The target is UPF0235 protein MCMEM_0202 from Methanococcoides.

Target sequence: MSFENALKNKGDSTTIDLEVTPGAKKAIFPGGYNQWRQRIEIRLTSAAQKGKANDELITTLADFFGTSTSSVIIKAGSRSTKKTVEIYDLKYDEAVKTLGDLI

Starting nanobody, numbered sequentially along the chain: QVQLQESGGGLVQAGGSLRLSCTTSGRTSRLVQYSWFRQAPGEEREFVGAIGWVRGKTYYADSVKGRFTISRDNAKNTFYLQMNSLKTEDTAVYYCAAALYAGGPYEESAYDYWGQGTQVTVSS

Predicted complex (target, then binder):
Amino acid sequence: MSFENALKNKGDSTTIDLEVTPGAKKAIFPGGYNQWRQRIEIRLTSAAQKGKANDELITTLADFFGTSTSSVIIKAGSRSTKKTVEIYDLKYDEAVKTLGDLI
Amino acid sequence: QVQLQESGGGLVQAGGSLRLSCTTSGRTSRLVQYSWFRQAPGEEREFVGAIGWVRGKTYYADSVKGRFTISRDNAKNTFYLQMNSLKTEDTAVYYCAAALYAGGPYEESAYDYWGQGTQVTVSS
């Protein structure tokens, strides 16, 4: 039940497991927690076209957490709707608190 | 269920300063992104600046960078636009807006709630 299952503590960084929906009317993050897939949902306006959706993903996460875009790295699933992103300069406890206020 | 109300608009001479306030009320706990837009007569509404809730990351239109500053006061449920070195082209109705979701800080469509606007007039 806990969205924390989508997160991993990496010390000075945090990974987040995401379920990405491209082609939406507007960007939405966080879009909720999918407990069956253990992923936090994100909706993006970009089509599933490689590169554009990934760029929007990085920007949306950086905007939400208040980090630089260079701190947001797609670690897995670059060509998949199931992605894992590592956000440098974002500590686990901060990520949990921030997302918990909204999910 | 969120209401936004601008205040602080008025008449100011070029080179002067003015601070706008946007007070939020209602179910504000889900708001994560706040902005100012402006609209001059006969023009489309344009982005001025935005601030994120989590770490206060700020965004500005190129035309106002270095002159305008967005800040917030969580205790008062209020965010501000400090406008310095005002120019006659800054004359517009200024609107505050707030969003339930992050993303697209420059886009009107990102914002779920809007104020009614406050007039800023910069005279030469």

Nothing here has been measured; all structures and outcomes are computed predictions.

## Round 1: binder positions 57 and 112

With lysine 57 to leucine and aspartate 112 to tryptophan, the nanobody is predicted to bind far worse than its parent, the starting design. In the parent, Lys57 in CDR2 forms a salt bridge with target Asp63 and contacts target Gly66 and Thr67, while Asp112 in CDR3 pairs with target Lys26. Hydrophobic replacements cannot form either salt bridge, a plausible reason why the variant has no reliable placement.

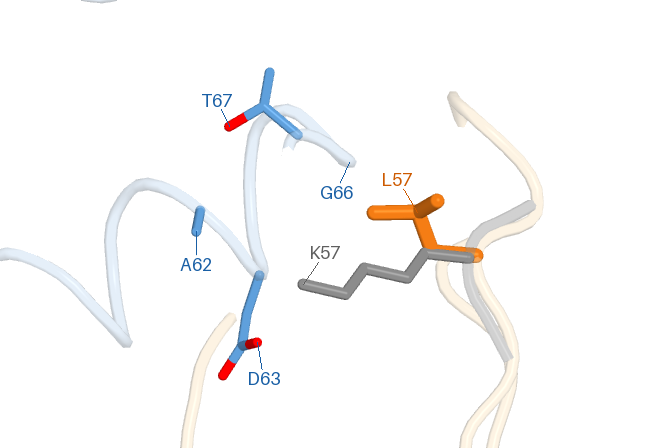
Lysine 57 to leucine, overlaid on the parent's pose, with the old side chain gray, the new one orange, and target Ala62, Asp63, Gly66 and Thr67 blue. Only one of the repeated predictions is pictured each time, with dashes for its possible hydrogen bonds; the discussion ignores those that don't recur across predictions.

## Round 2: binder position 102

The predicted outcome of alanine 102 to lysine is a large loss of binding. Ala102 in CDR3 rests against target Phe64, a nonpolar contact that probably cannot accommodate a long, charged side chain. No dependable binding mode emerges.

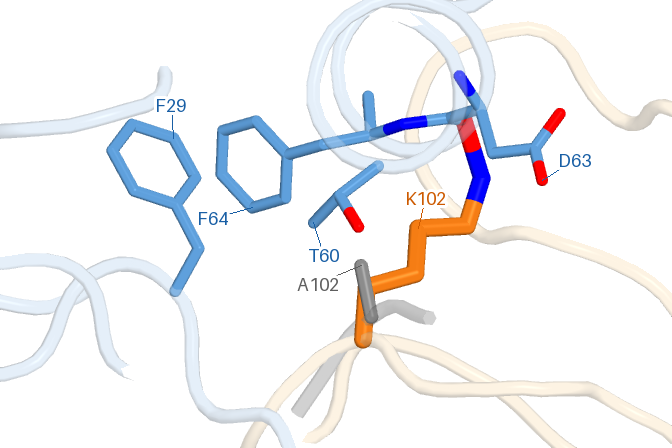
Alanine 102 to lysine, near target Phe29 and Phe64.

## Round 3: binder positions 55 and 102

Carrying arginine 55 to asparagine and alanine 102 to asparagine, the modelled complex appears far less stable than the parent. Arg55 in CDR2 forms salt bridges with target Asp89 and Glu94 and hydrogen bonds to the target backbone at Phe65 and Asp89. Asparagine lacks that charge and reach, and at 102 it adds polar bulk. The variant's position is uncertain, and either mutation could be responsible.

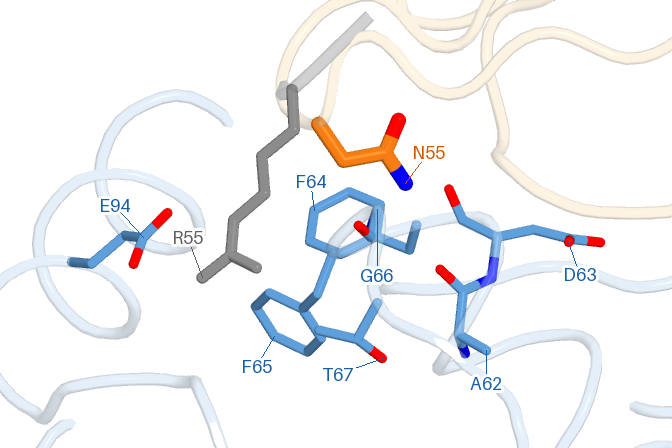
Arginine 55 to asparagine, overlaid on the parent's pose near target Phe65 and Glu94.

## Round 4: binder position 105

Given proline 105 to leucine, the nanobody is expected to bind better. Pro105 in CDR3 only grazes target Asp63, whereas leucine packs against it. Binder Ala102 gains a backbone-to-backbone hydrogen bond with target Phe29, perhaps because removing proline lets the loop adjust, although binder Lys57 loses its salt bridge. This variant becomes the parent.

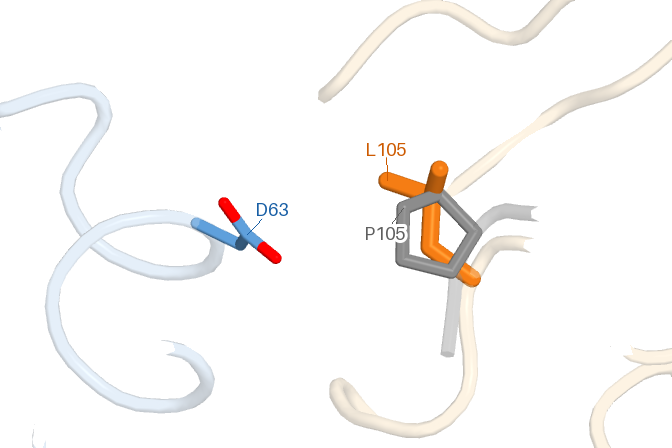
Proline 105 to leucine, beside target Asp63.

## Round 5: binder positions 57 and 112

With lysine 57 to tyrosine and aspartate 112 to lysine in place, predicted binding is far worse. The parent's Lys57 hydrogen bonds to the backbone of target Thr67, and its Asp112 pairs with target Lys26. The variant cannot be placed reliably. Repulsion between binder Lys112 and target Lys26 is plausible, but the tyrosine may also contribute.

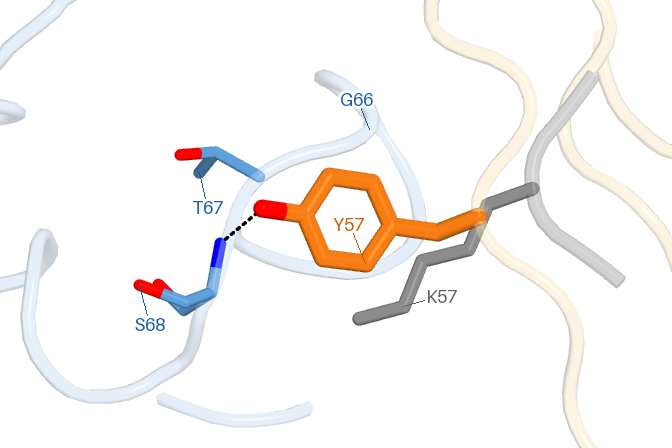
Lysine 57 to tyrosine, near target Gly66, Thr67 and Ser68.

## Round 6: binder positions 33 and 57

Glutamine 33 to threonine with lysine 57 to glutamine yields a predicted gain in binding. Residue 57 shifts its hydrogen bond from the backbone of target Thr67 to that of Asp63 and lies against target Gly66, whose backbone gains a bond from binder Arg55. Residue 33 in CDR1 makes no lasting target contact before or after, but could act indirectly. Both mutations are carried forward.

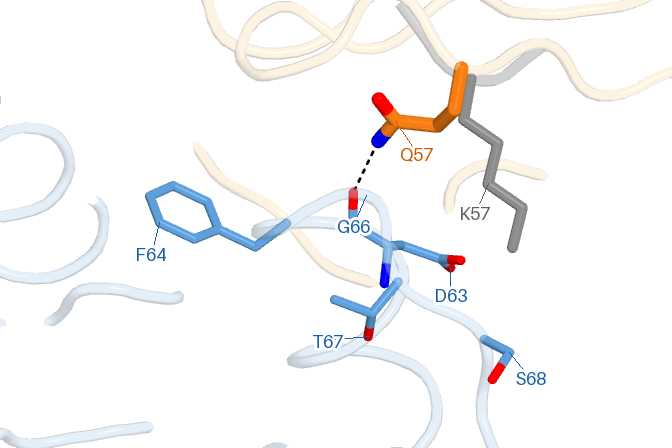
Lysine 57 to glutamine, near target Asp63, Gly66 and Thr67.

## Round 7: binder position 55

Carrying arginine 55 to tyrosine, the modelled complex appears far less stable. The parent's arginine bonds to the target backbone at Phe65, Gly66 and Asp89 while pairing with target Asp89 and Glu94. A neutral aromatic ring probably cannot replace this network, and this mutation alone leaves the binding mode unresolved.

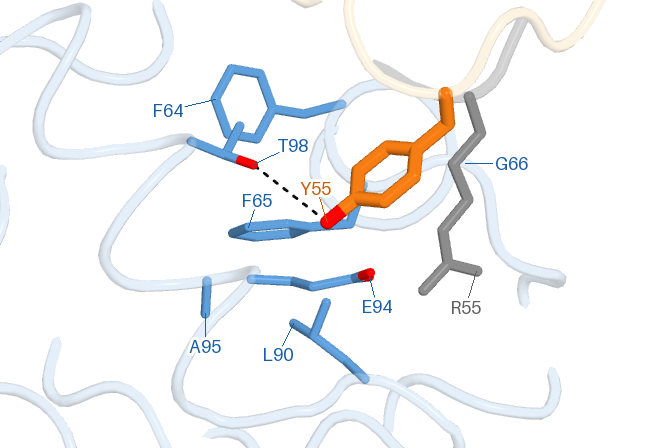
Arginine 55 to tyrosine, near target Phe65, Gly66 and Glu94.

## Round 8: binder position 30

If the nanobody receives arginine 30 to alanine, it is expected to bind worse. Arg30 in CDR1 lies against target Leu102 and hydrogen bonds to its backbone. Alanine only brushes that leucine, suggesting that arginine's length and polar tip are useful here.

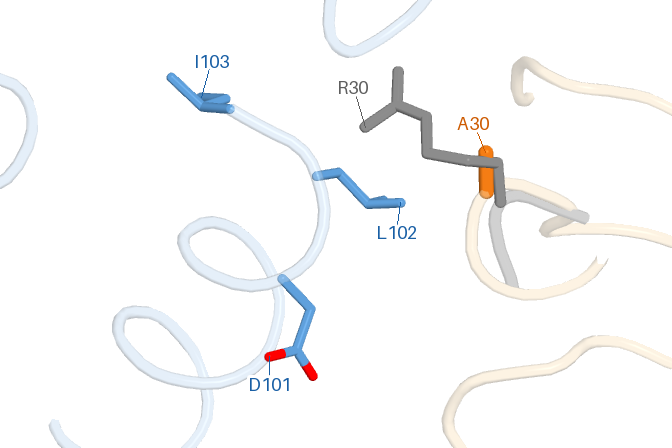
Arginine 30 to alanine, near target Asp101, Leu102 and Ile103.

## Round 9: binder positions 101 and 102

With tyrosine 101 to arginine and alanine 102 to aspartate, the nanobody is predicted to bind far worse. The parent's Tyr101 and Ala102 cover target Ile28 and Phe64, respectively. Burying charges against these nonpolar side chains is probably costly, and no trustworthy arrangement emerges.

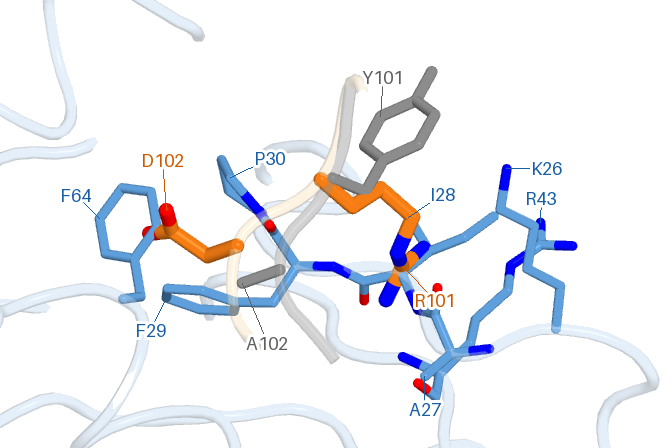
Tyrosine 101 to arginine and alanine 102 to aspartate, overlaid on the parent's pose near target Ile28, Phe29 and Phe64.

## Round 10: binder position 53

The computed outcome of tryptophan 53 to arginine is a gain in binding. Trp53 in CDR2 merely skims target Thr98, Asp101 and Leu102. Arginine forms a salt bridge with that aspartate, so complementary charge seems more useful here than aromatic bulk. Binder Val32 shifts from target Leu102 to Phe64, and binder Arg55 loses its bond to target Gly66. This is the new parent.

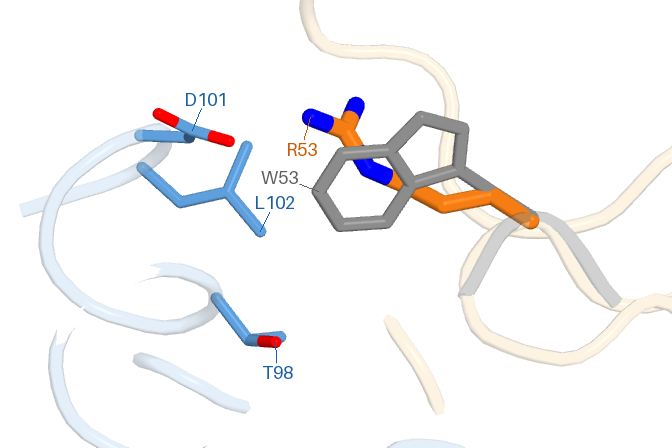
Tryptophan 53 to arginine, near target Thr98, Asp101 and Leu102.

## Round 11: binder positions 55 and 103

Carrying arginine 55 to tyrosine and glycine 103 to glutamate, the modelled complex appears far less stable. Gly103 in CDR3 lightly touches target Ala27 and Thr60, while the variant has no clear placement. Tyr55 is already damaging alone, so we learn little about the glutamate.

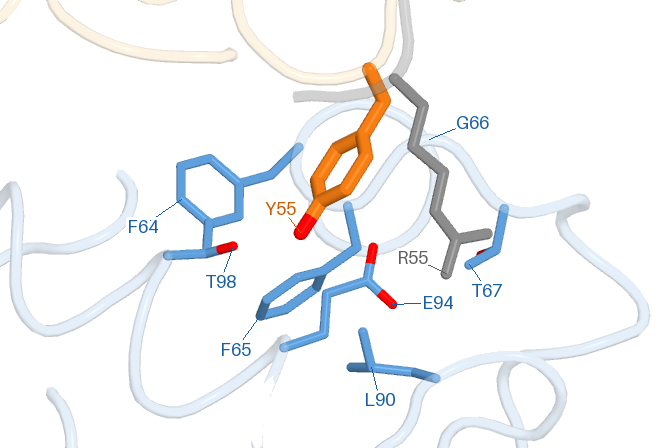
Arginine 55 to tyrosine, overlaid on the parent's pose near target Phe65 and Glu94.

## Round 12: binder position 102

Given alanine 102 to phenylalanine, the nanobody is expected to bind far worse. Ala102 sits against target Phe64 with its backbone bonded to target Phe29, whereas the variant finds no reliable fit. Since phenylalanine is also nonpolar, the likely problem is size.

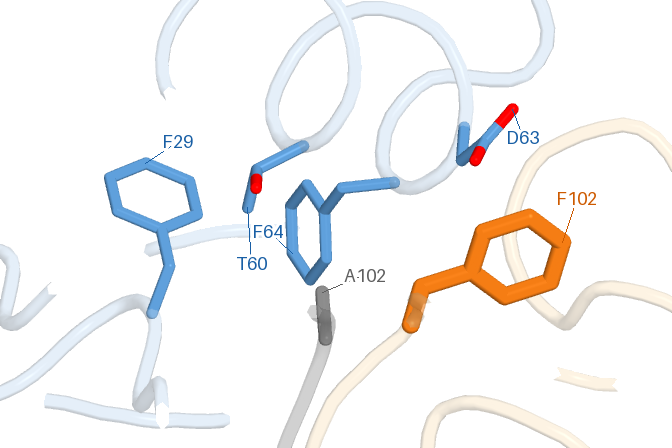
Alanine 102 to phenylalanine, near target Phe29 and Phe64.

## Round 13: binder positions 55 and 102

With arginine 55 to leucine and alanine 102 to serine, predicted binding is far worse. Leucine cannot make arginine's salt bridges with target Asp89 and Glu94, and serine would bring a hydroxyl toward target Phe64. The new contacts are uncertain, and serine's own effect cannot be separated out.

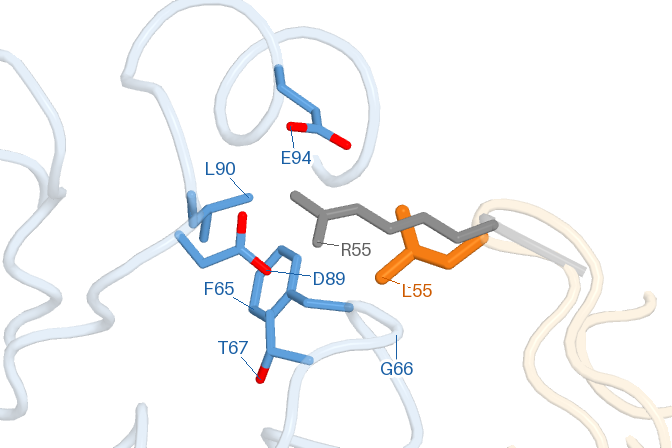
Arginine 55 to leucine, overlaid on the parent's pose near target Asp89 and Glu94.

## Round 14: binder positions 56 and 109

Glycine 56 to asparagine with serine 109 to glutamate brings no real change in predicted binding. Before and after, residue 56 in CDR2 has no persistent target contact, and residue 109 in CDR3 only grazes target Lys26. Binder Arg55 regains its bond to target Gly66, but the parent stays.

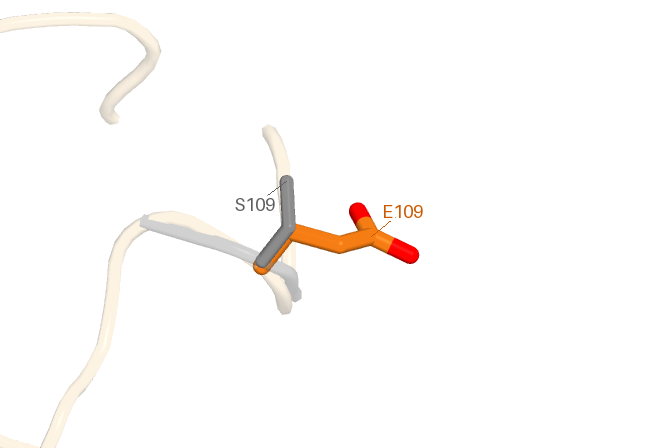
Serine 109 to glutamate, with no target residue close enough to draw.

## Round 15: binder positions 56 and 106

Carrying glycine 56 to asparagine and tyrosine 106 to arginine, the modelled complex appears more stable. Neither position steadily touches the target, before or after. Binder Arg55 regains its bond to target Gly66, but that also happens in round 14, so the contacts do not explain the gain. The comparison hints at Arg106 in CDR3 without isolating it. Both mutations join the parent.

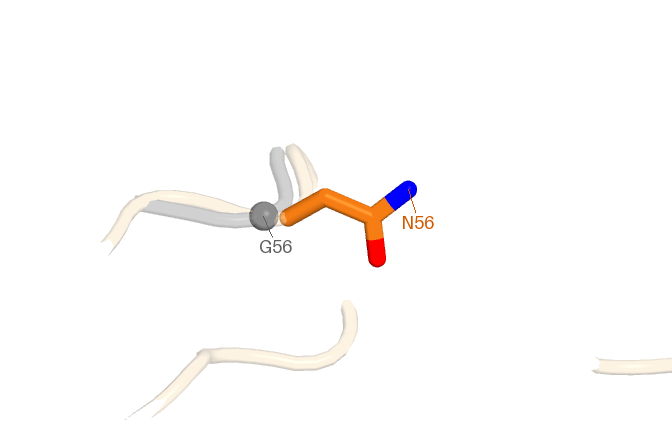
Glycine 56 to asparagine, with no target residue near enough to show.

## Round 16: binder positions 103 and 105

If given glycine 103 to histidine and leucine 105 to glutamine, the nanobody is expected to bind far worse. Histidine adds packing against target Glu56, Thr59 and Thr60, but glutamine scarcely reaches target Asp63. Binder Ala102 loses its bond to target Phe29, and binder Arg53 its salt bridge. The new contacts may come at the cost of displacing more valuable ones.

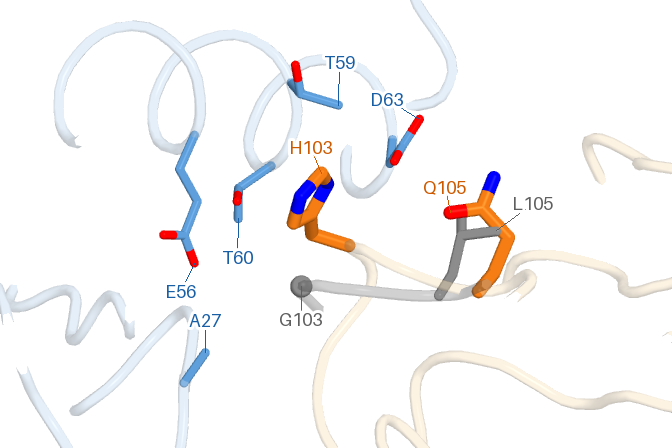
Glycine 103 to histidine and leucine 105 to glutamine, near target Glu56, Thr59, Thr60 and Asp63.

## Round 17: binder positions 55 and 105

With arginine 55 to asparagine and leucine 105 to isoleucine, predicted binding is far worse. Asn55 keeps hydrogen bonds to the target backbone at Phe65 and Gly66 but loses the links to target Asp89 and Glu94. Ile105 only brushes target Asp63. Both the lost charge and the altered branching may matter.

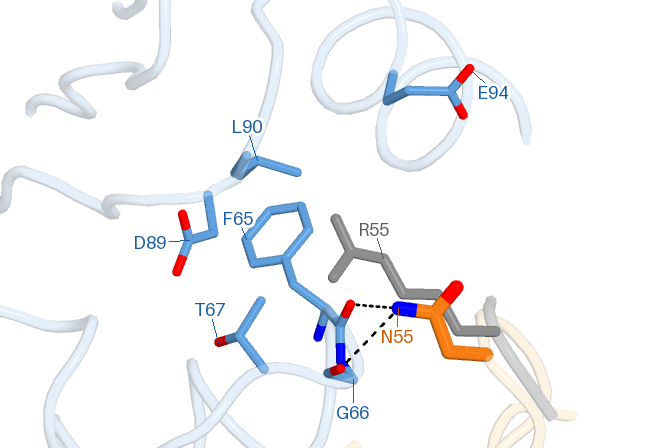
Arginine 55 to asparagine, near target Phe65, Gly66, Asp89 and Glu94.

## Round 18: binder position 57

The outcome of glutamine 57 to lysine is essentially unchanged predicted binding. Lysine still lies against target Gly66 and bonds to the backbone of target Thr67 instead of Asp63, while binder Arg55 loses its bonds to target Phe65 and Gly66. The parent is kept. This tolerated reversal cautions against crediting Gln57 alone for round 6.

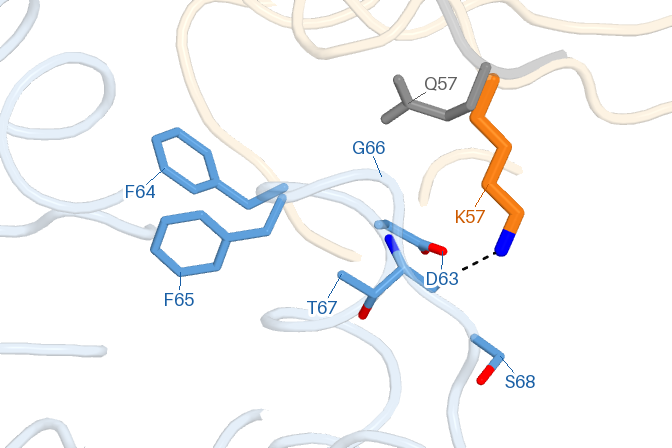
Glutamine 57 to lysine, near target Asp63, Gly66 and Thr67.

## The resulting design

The best design carries Thr33, Arg53, Asn56, Gln57, Leu105 and Arg106. Its interface is modelled with confidence, and it is predicted to bind far better than the starting nanobody.

Final sequence: QVQLQESGGGLVQAGGSLRLSCTTSGRTSRLVTYSWFRQAPGEEREFVGAIGRVRNQTYYADSVKGRFTISRDNAKNTFYLQMNSLKTEDTAVYYCAAALYAGGLREESAYDYWGQGTQVTVSS

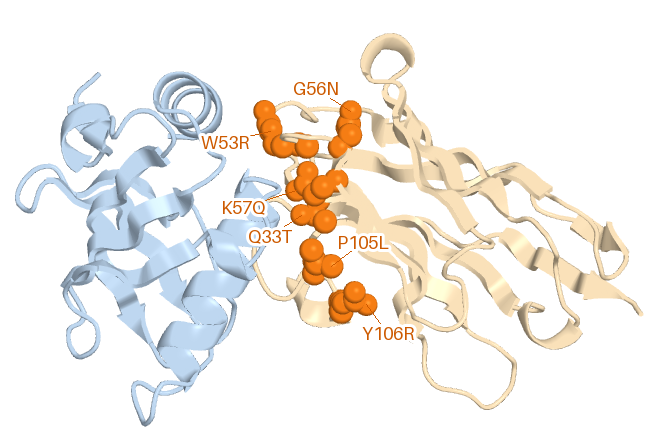
The final complex, with the target pale blue, the binder pale orange and the mutated side chains as orange spheres.

The predictions favor long, positive side chains facing the target's acidic residues and exposed backbone. Binder Arg55 is central, engaging target Asp89 and Glu94, while Arg53 pairs with target Asp101 and Arg30 reaches target Leu102. Binder position 57 accepts glutamine or lysine, both flexible hydrogen bond donors.

In CDR3, they favor a small alanine at 102 against target Phe64 and leucine at 105 against target Asp63. Binder Tyr101 against target Ile28, Gly103, and Asp112 opposite target Lys26 seem worth keeping, though none is tested alone. The predictions argue against removing the charge at binder position 55, shortening residue 30 to alanine, or putting bulk or charge at 102.